# Shaping a nanobody against YgiN

The target was the quinol monooxygenase YgiN from Burkholderiales.

Target sequence: MGKTTMVRYKTHPGHAARNAELIAQVFAALARDRPAGIRYLVLRAEDGLSFTHVATLEDGLPVHPLTSLPEFQAFVADIRTRCEVPPEQTGAEVLGRYPA

Starting nanobody, numbered sequentially along the chain: QVQLVESGGGLVQAGGSLRLSCAASGSISGLLSQGWYRQAPGKQRELVATIDFFGVKNYADSVKGRFTISRDNAKNTVYLQMNSLKPEDTAVYYCRHVLYVSGKLRTYWGQGTQVTVSS

All structures and binding outcomes here were computed, and none was tested by experiment.

## The CDR1 backbone and the CDR2 pocket

The first mutant carried G30D in CDR1, and the predicted outcome was a large decline in binding. The binder's G30 had formed backbone-to-backbone hydrogen bonds with target V76 and A77, whereas the mutant could not be placed reliably. So close an approach to a helix probably left little room for a side chain.

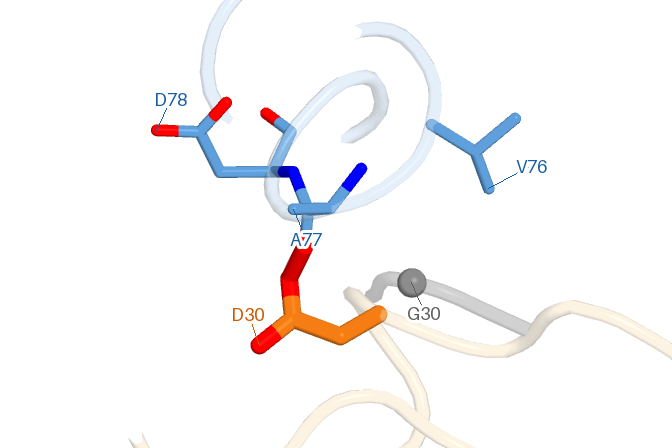
G30D beside target V76, A77 and D78, with the old side chain gray, the new one orange and target residues blue. Here and below, any dashes link polar atoms that lie close in one sampled model; the description keeps to bonds found in a majority of the models.

With D52Y in CDR2, binding was expected to be far poorer. The aspartate had rested against target H64 and hydrogen-bonded to it. Tyrosine gave no dependable model of the complex, perhaps because its ring was too bulky for the site.

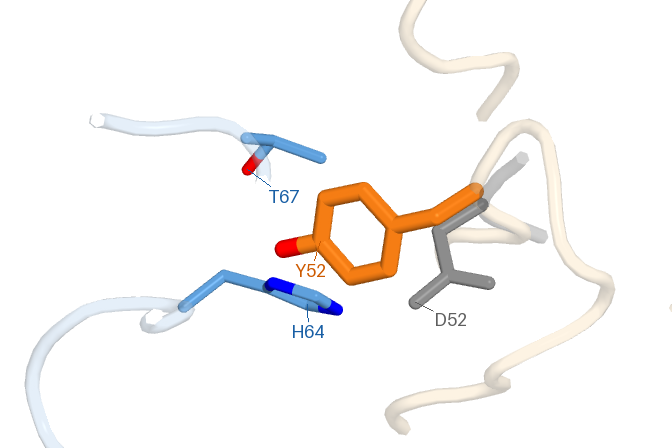
D52Y near target H64 and T67.

Versus the parent sequence, still the starting design, F54W in CDR2 was predicted to bind worse. The phenylalanine had filled a largely hydrophobic pocket lined by target T5, V7, Y40, A55, H64, L66 and F72. Tryptophan kept these contacts and also reached target H53, so the contacts alone did not explain the decline. The larger ring may have fitted less comfortably.

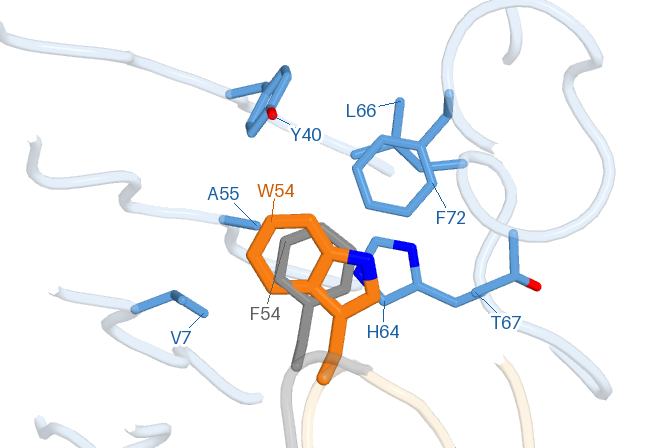
F54W among target V7, Y40, A55, H64, L66 and F72.

The next mutant combined I28Y in CDR1 with F54S, and predicted binding fell steeply. No credible complex remained. Serine would have left the pocket mostly empty, but tyrosine also replaced an isoleucine that had leaned on target R80, so neither mutation could be blamed alone.

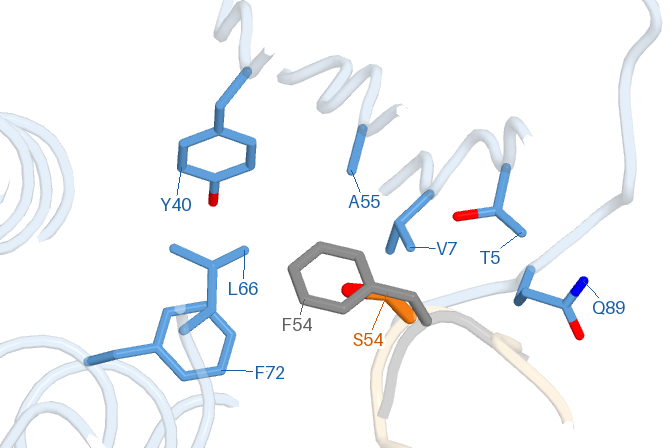
F54S among target T5, V7, Y40, A55, L66 and F72.

## The helix around target R80 and the neighboring pocket

With S29D in CDR1, binding was expected to be far better. Serine had hydrogen-bonded to the backbone of target A77 and touched R80. Aspartate lay against target A77, D78 and R80 and made hydrogen bonds to the backbone of I79, R80 and T81 and to the T81 side chain. Its carboxylate probably capped exposed amide groups in the helical turn, outweighing a lost bond between binder N76 and target R80. This mutant became the parent sequence.

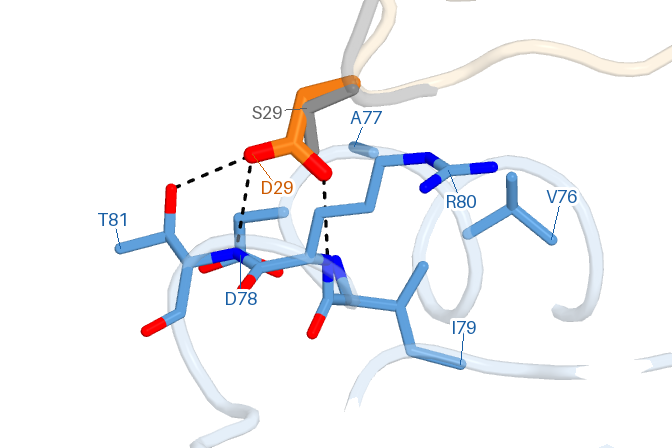
S29D beside target V76 through T81.

Versus the new parent sequence, G30A with F54Y was predicted to bind far worse. The pair added a methyl group at the close backbone contact and a hydroxyl in the pocket, and no reliable binding mode was found. Either addition could have been responsible.

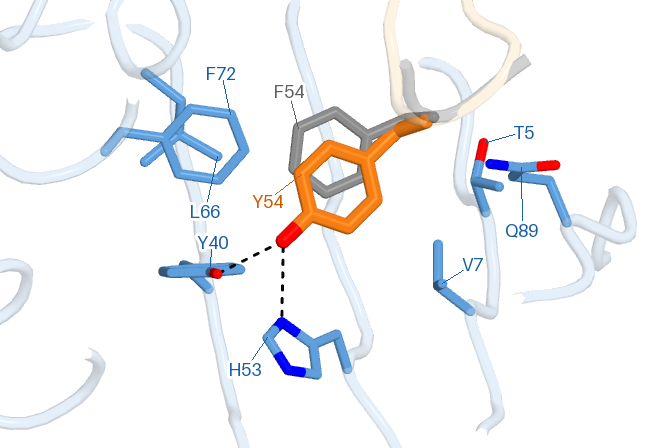
F54Y of the double mutant, with target T5, V7, Y40, H53, L66 and F72.

F54Y was then made alone, and the computed outcome was a large decline. Tyrosine stayed in the pocket and hydrogen-bonded to target Y40 and H53, but lost contact with H64, while binder R71 lost its bond to target Q89. The new bonds apparently did not repay the cost of burying a hydroxyl. F54Y was thus harmful by itself, leaving the effect of G30A unresolved.

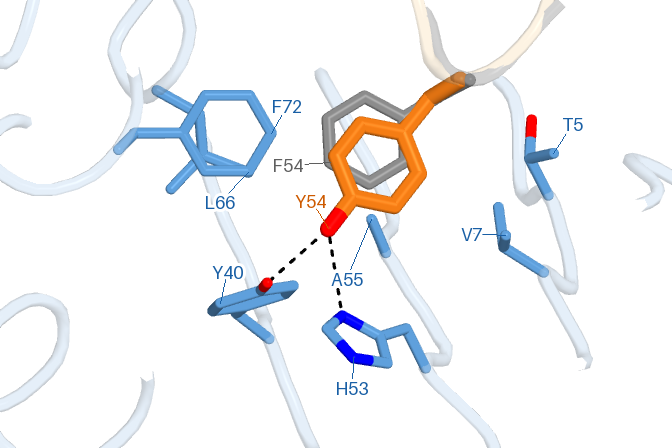
F54Y alone, with target V7, Y40, H53, A55, L66 and F72.

When D29L was paired with G55S in CDR2, binding was expected to be much poorer. The binder had no convincing placement. Leucine could not accept the aspartate's hydrogen bonds, whereas G55 had only grazed target Q89. That pointed toward position 29, although losing a glycine might also have strained CDR2.

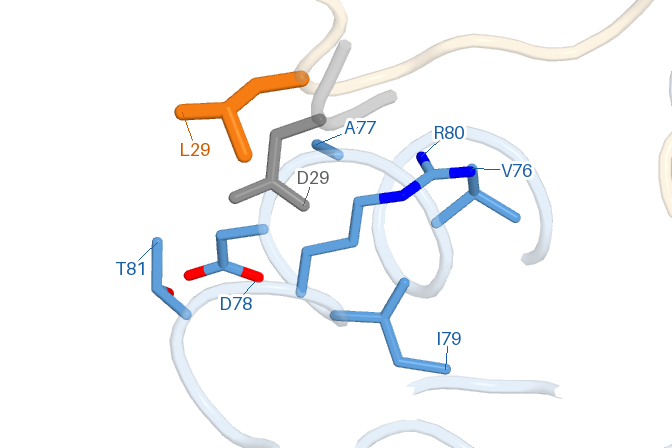
D29L beside target V76 through T81.

Compared with the parent sequence, G30K was predicted to bind far worse. The backbone pairing with target V76 and A77 gave way to an uncertain complex. Side chains of both charges had now failed here, suggesting that space was the limitation.

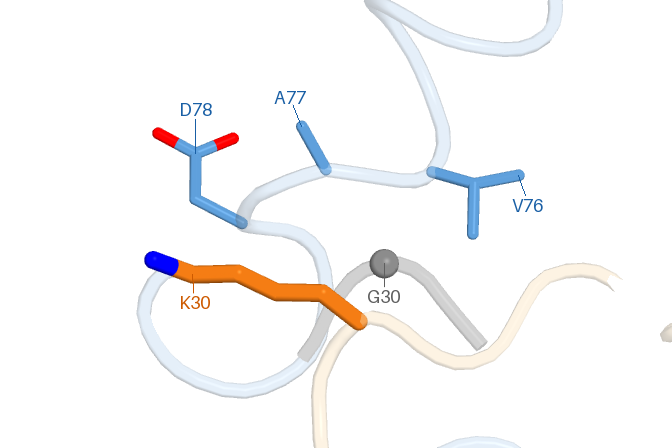
G30K beside target V76, A77 and D78.

The mutation D29A brought a sharp decline in modelled binding. Alanine lacked the carboxylate that had engaged target I79, R80 and T81, and the binder could no longer be positioned with confidence. So small a residue was unlikely to clash, which implicated the missing hydrogen bonds.

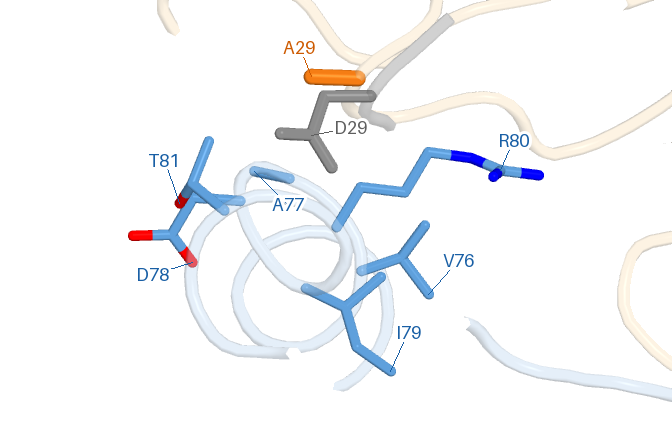
D29A beside target V76 through T81.

## CDR3 and CDR1 along the helical face

With Y100V in CDR3, binding was expected to be better. Tyrosine had lain across target Q73, A74 and A77, while valine touched only Q73 and A77. Binder D29 also lost contact with target A77, as did binder L32 with target Q73. These losses did not explain the gain, though a compact side chain may have sat more easily against the helix. Y100V joined S29D in the parent sequence.

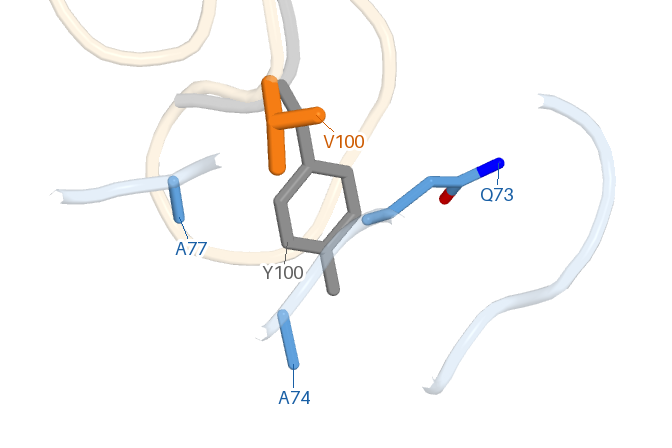
Y100V against target Q73, A74 and A77.

Versus this parent sequence, D29E with L31T in CDR1 was predicted to bind worse. Glutamate kept the hydrogen bonds to target R80 and T81 but missed the I79 backbone, and binder G30 lost its bond to target V76. Binder position 31 made only glancing contact before and after. The longer acid may have displaced the loop, although the two mutations were not separated.

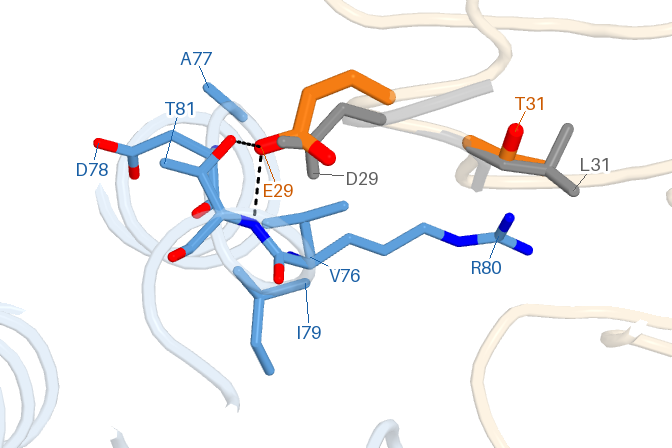
D29E and L31T beside target V76 through T81.

The next mutant carried D29T, and the predicted outcome was a decline. Threonine bonded only to the backbone of target A77, much as the original serine had, and binder G30 again lost its bond to target V76. A hydroxyl seemed unable to replace a carboxylate at this turn.

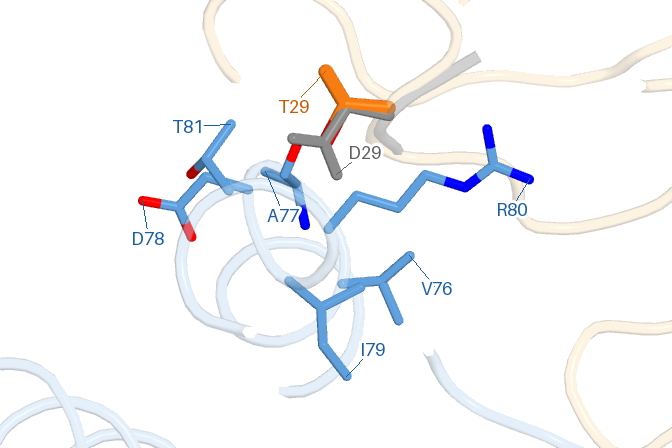
D29T beside target V76 through T81.

## The rim and the surface around target T67 and F72

Against the parent sequence, N58R in CDR2 was predicted to bind about equally well. Neither side chain made a persistent contact with the target, which probably explained the tolerance of added length and charge. The mutation was not kept.

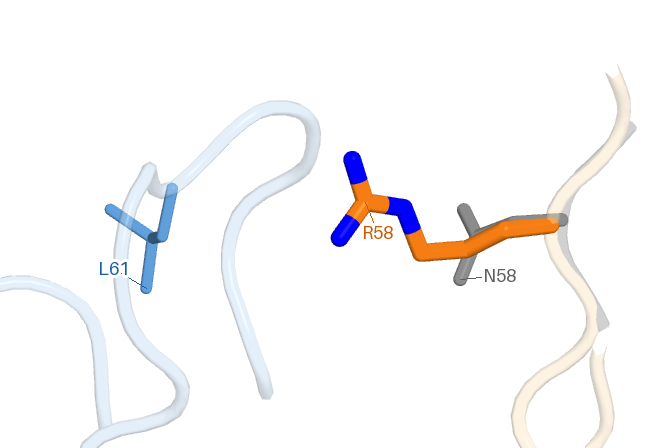
N58R with target L61.

L32N in CDR1 and D52H were introduced together, and computed binding declined greatly. The leucine had rested on target T67, F72 and V76, and the aspartate had bonded to H64. The mutant docked differently, with binder N32 hydrogen-bonded to target R80 and the P87 backbone, and binder H52 just brushing target Q89. Lost hydrophobic packing, added bulk at position 52, or both could have driven the shift.

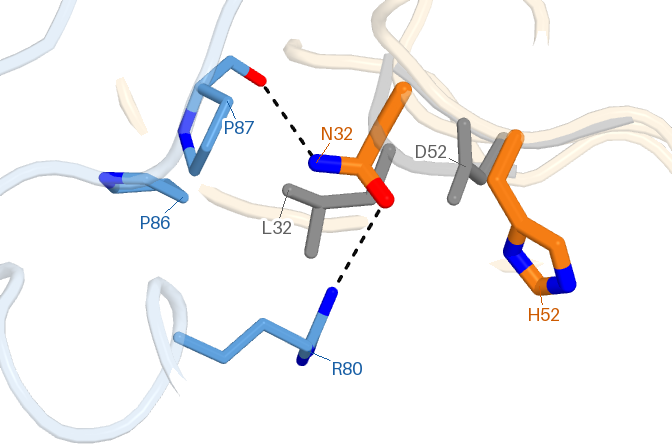
L32N and D52H near target R80, P86 and P87, with the old binder laid onto the new pose.

With I28V, binding was expected to be comparable. Valine touched target R80 just as isoleucine had, so the extra carbon appeared dispensable. The parent sequence retained I28.

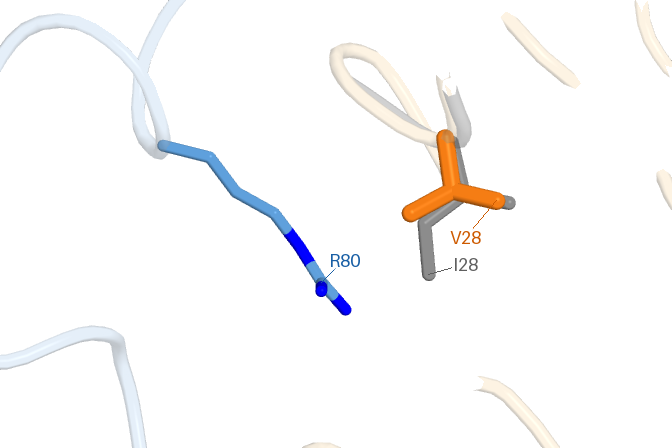
I28V beside target R80.

Relative to the parent sequence, F53G in CDR2 was predicted to bind far worse. The ring had nestled against target F72, V76 and I79, while its backbone bonded to Q89. Glycine yielded no trustworthy complex, probably because it removed that hydrophobic surface and loosened the loop.

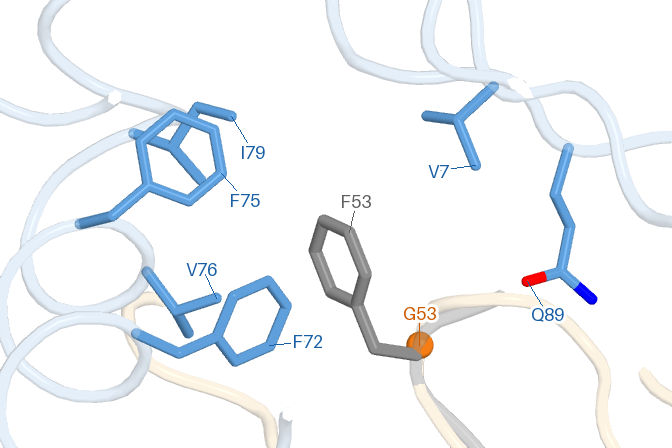
F53G among target V7, F72, F75, V76, I79 and Q89.

S33R in CDR1 was combined with V101Q in CDR3, and the predicted outcome was an improvement. Arginine reached target T67 with a hydrogen bond where serine had made no lasting contact, while position 101 had no steady partner in either form. Binder F54 gained packing against target T5, and binder V56 against target L57. Meanwhile, binder I28 left target R80, and binder D52 lost its bond to target H64. The arginine's reach was a plausible cause, but neither mutation was tested alone. Both were kept.

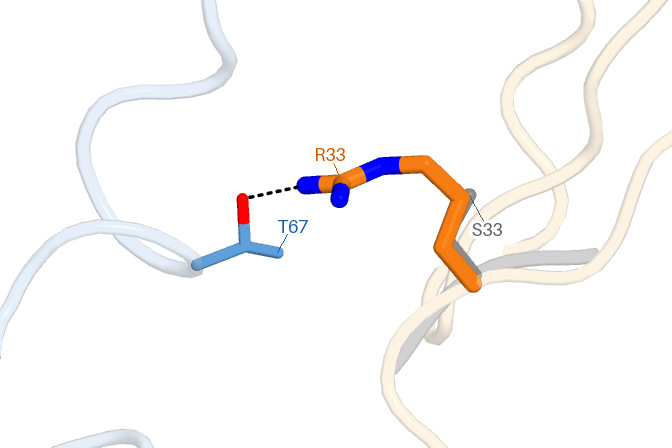
S33R beside target T67.

## The interface as a whole

The best design carried S29D, S33R, Y100V and V101Q. Its interface was modelled with confidence, and it was predicted to bind far better than the starting nanobody.

Final sequence: QVQLVESGGGLVQAGGSLRLSCAASGSIDGLLRQGWYRQAPGKQRELVATIDFFGVKNYADSVKGRFTISRDNAKNTVYLQMNSLKPEDTAVYYCRHVLVQSGKLRTYWGQGTQVTVSS

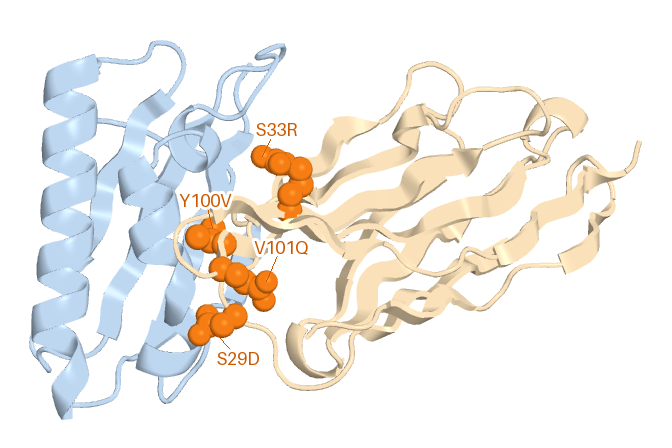
The final complex, with the target pale blue, the binder pale orange and side chains that differ from the start as orange spheres.

The predictions favored a binder that gripped the target's helical backbone with CDR1 and filled the adjacent hydrophobic surface with CDR2. In CDR1, this meant aspartate at 29 to engage target I79 through T81, glycine at 30 to approach target V76 and A77, and probably a nonpolar residue at 32. In CDR2, it meant phenylalanine at both 53 and 54. Valine was preferred to tyrosine at binder position 100, R33 was favored together with Q101, and the framework residues R71 and N73 supplied hydrogen bonds to target Q89.

The predictions disfavored replacing the aspartate at 29, adding a charged side chain at 30, placing a bulky ring at 52, removing the ring at 53, or making the ring at 54 larger or more polar. The binder's rim was more forgiving, accepting valine at 28 or arginine at 58 with little change in predicted binding.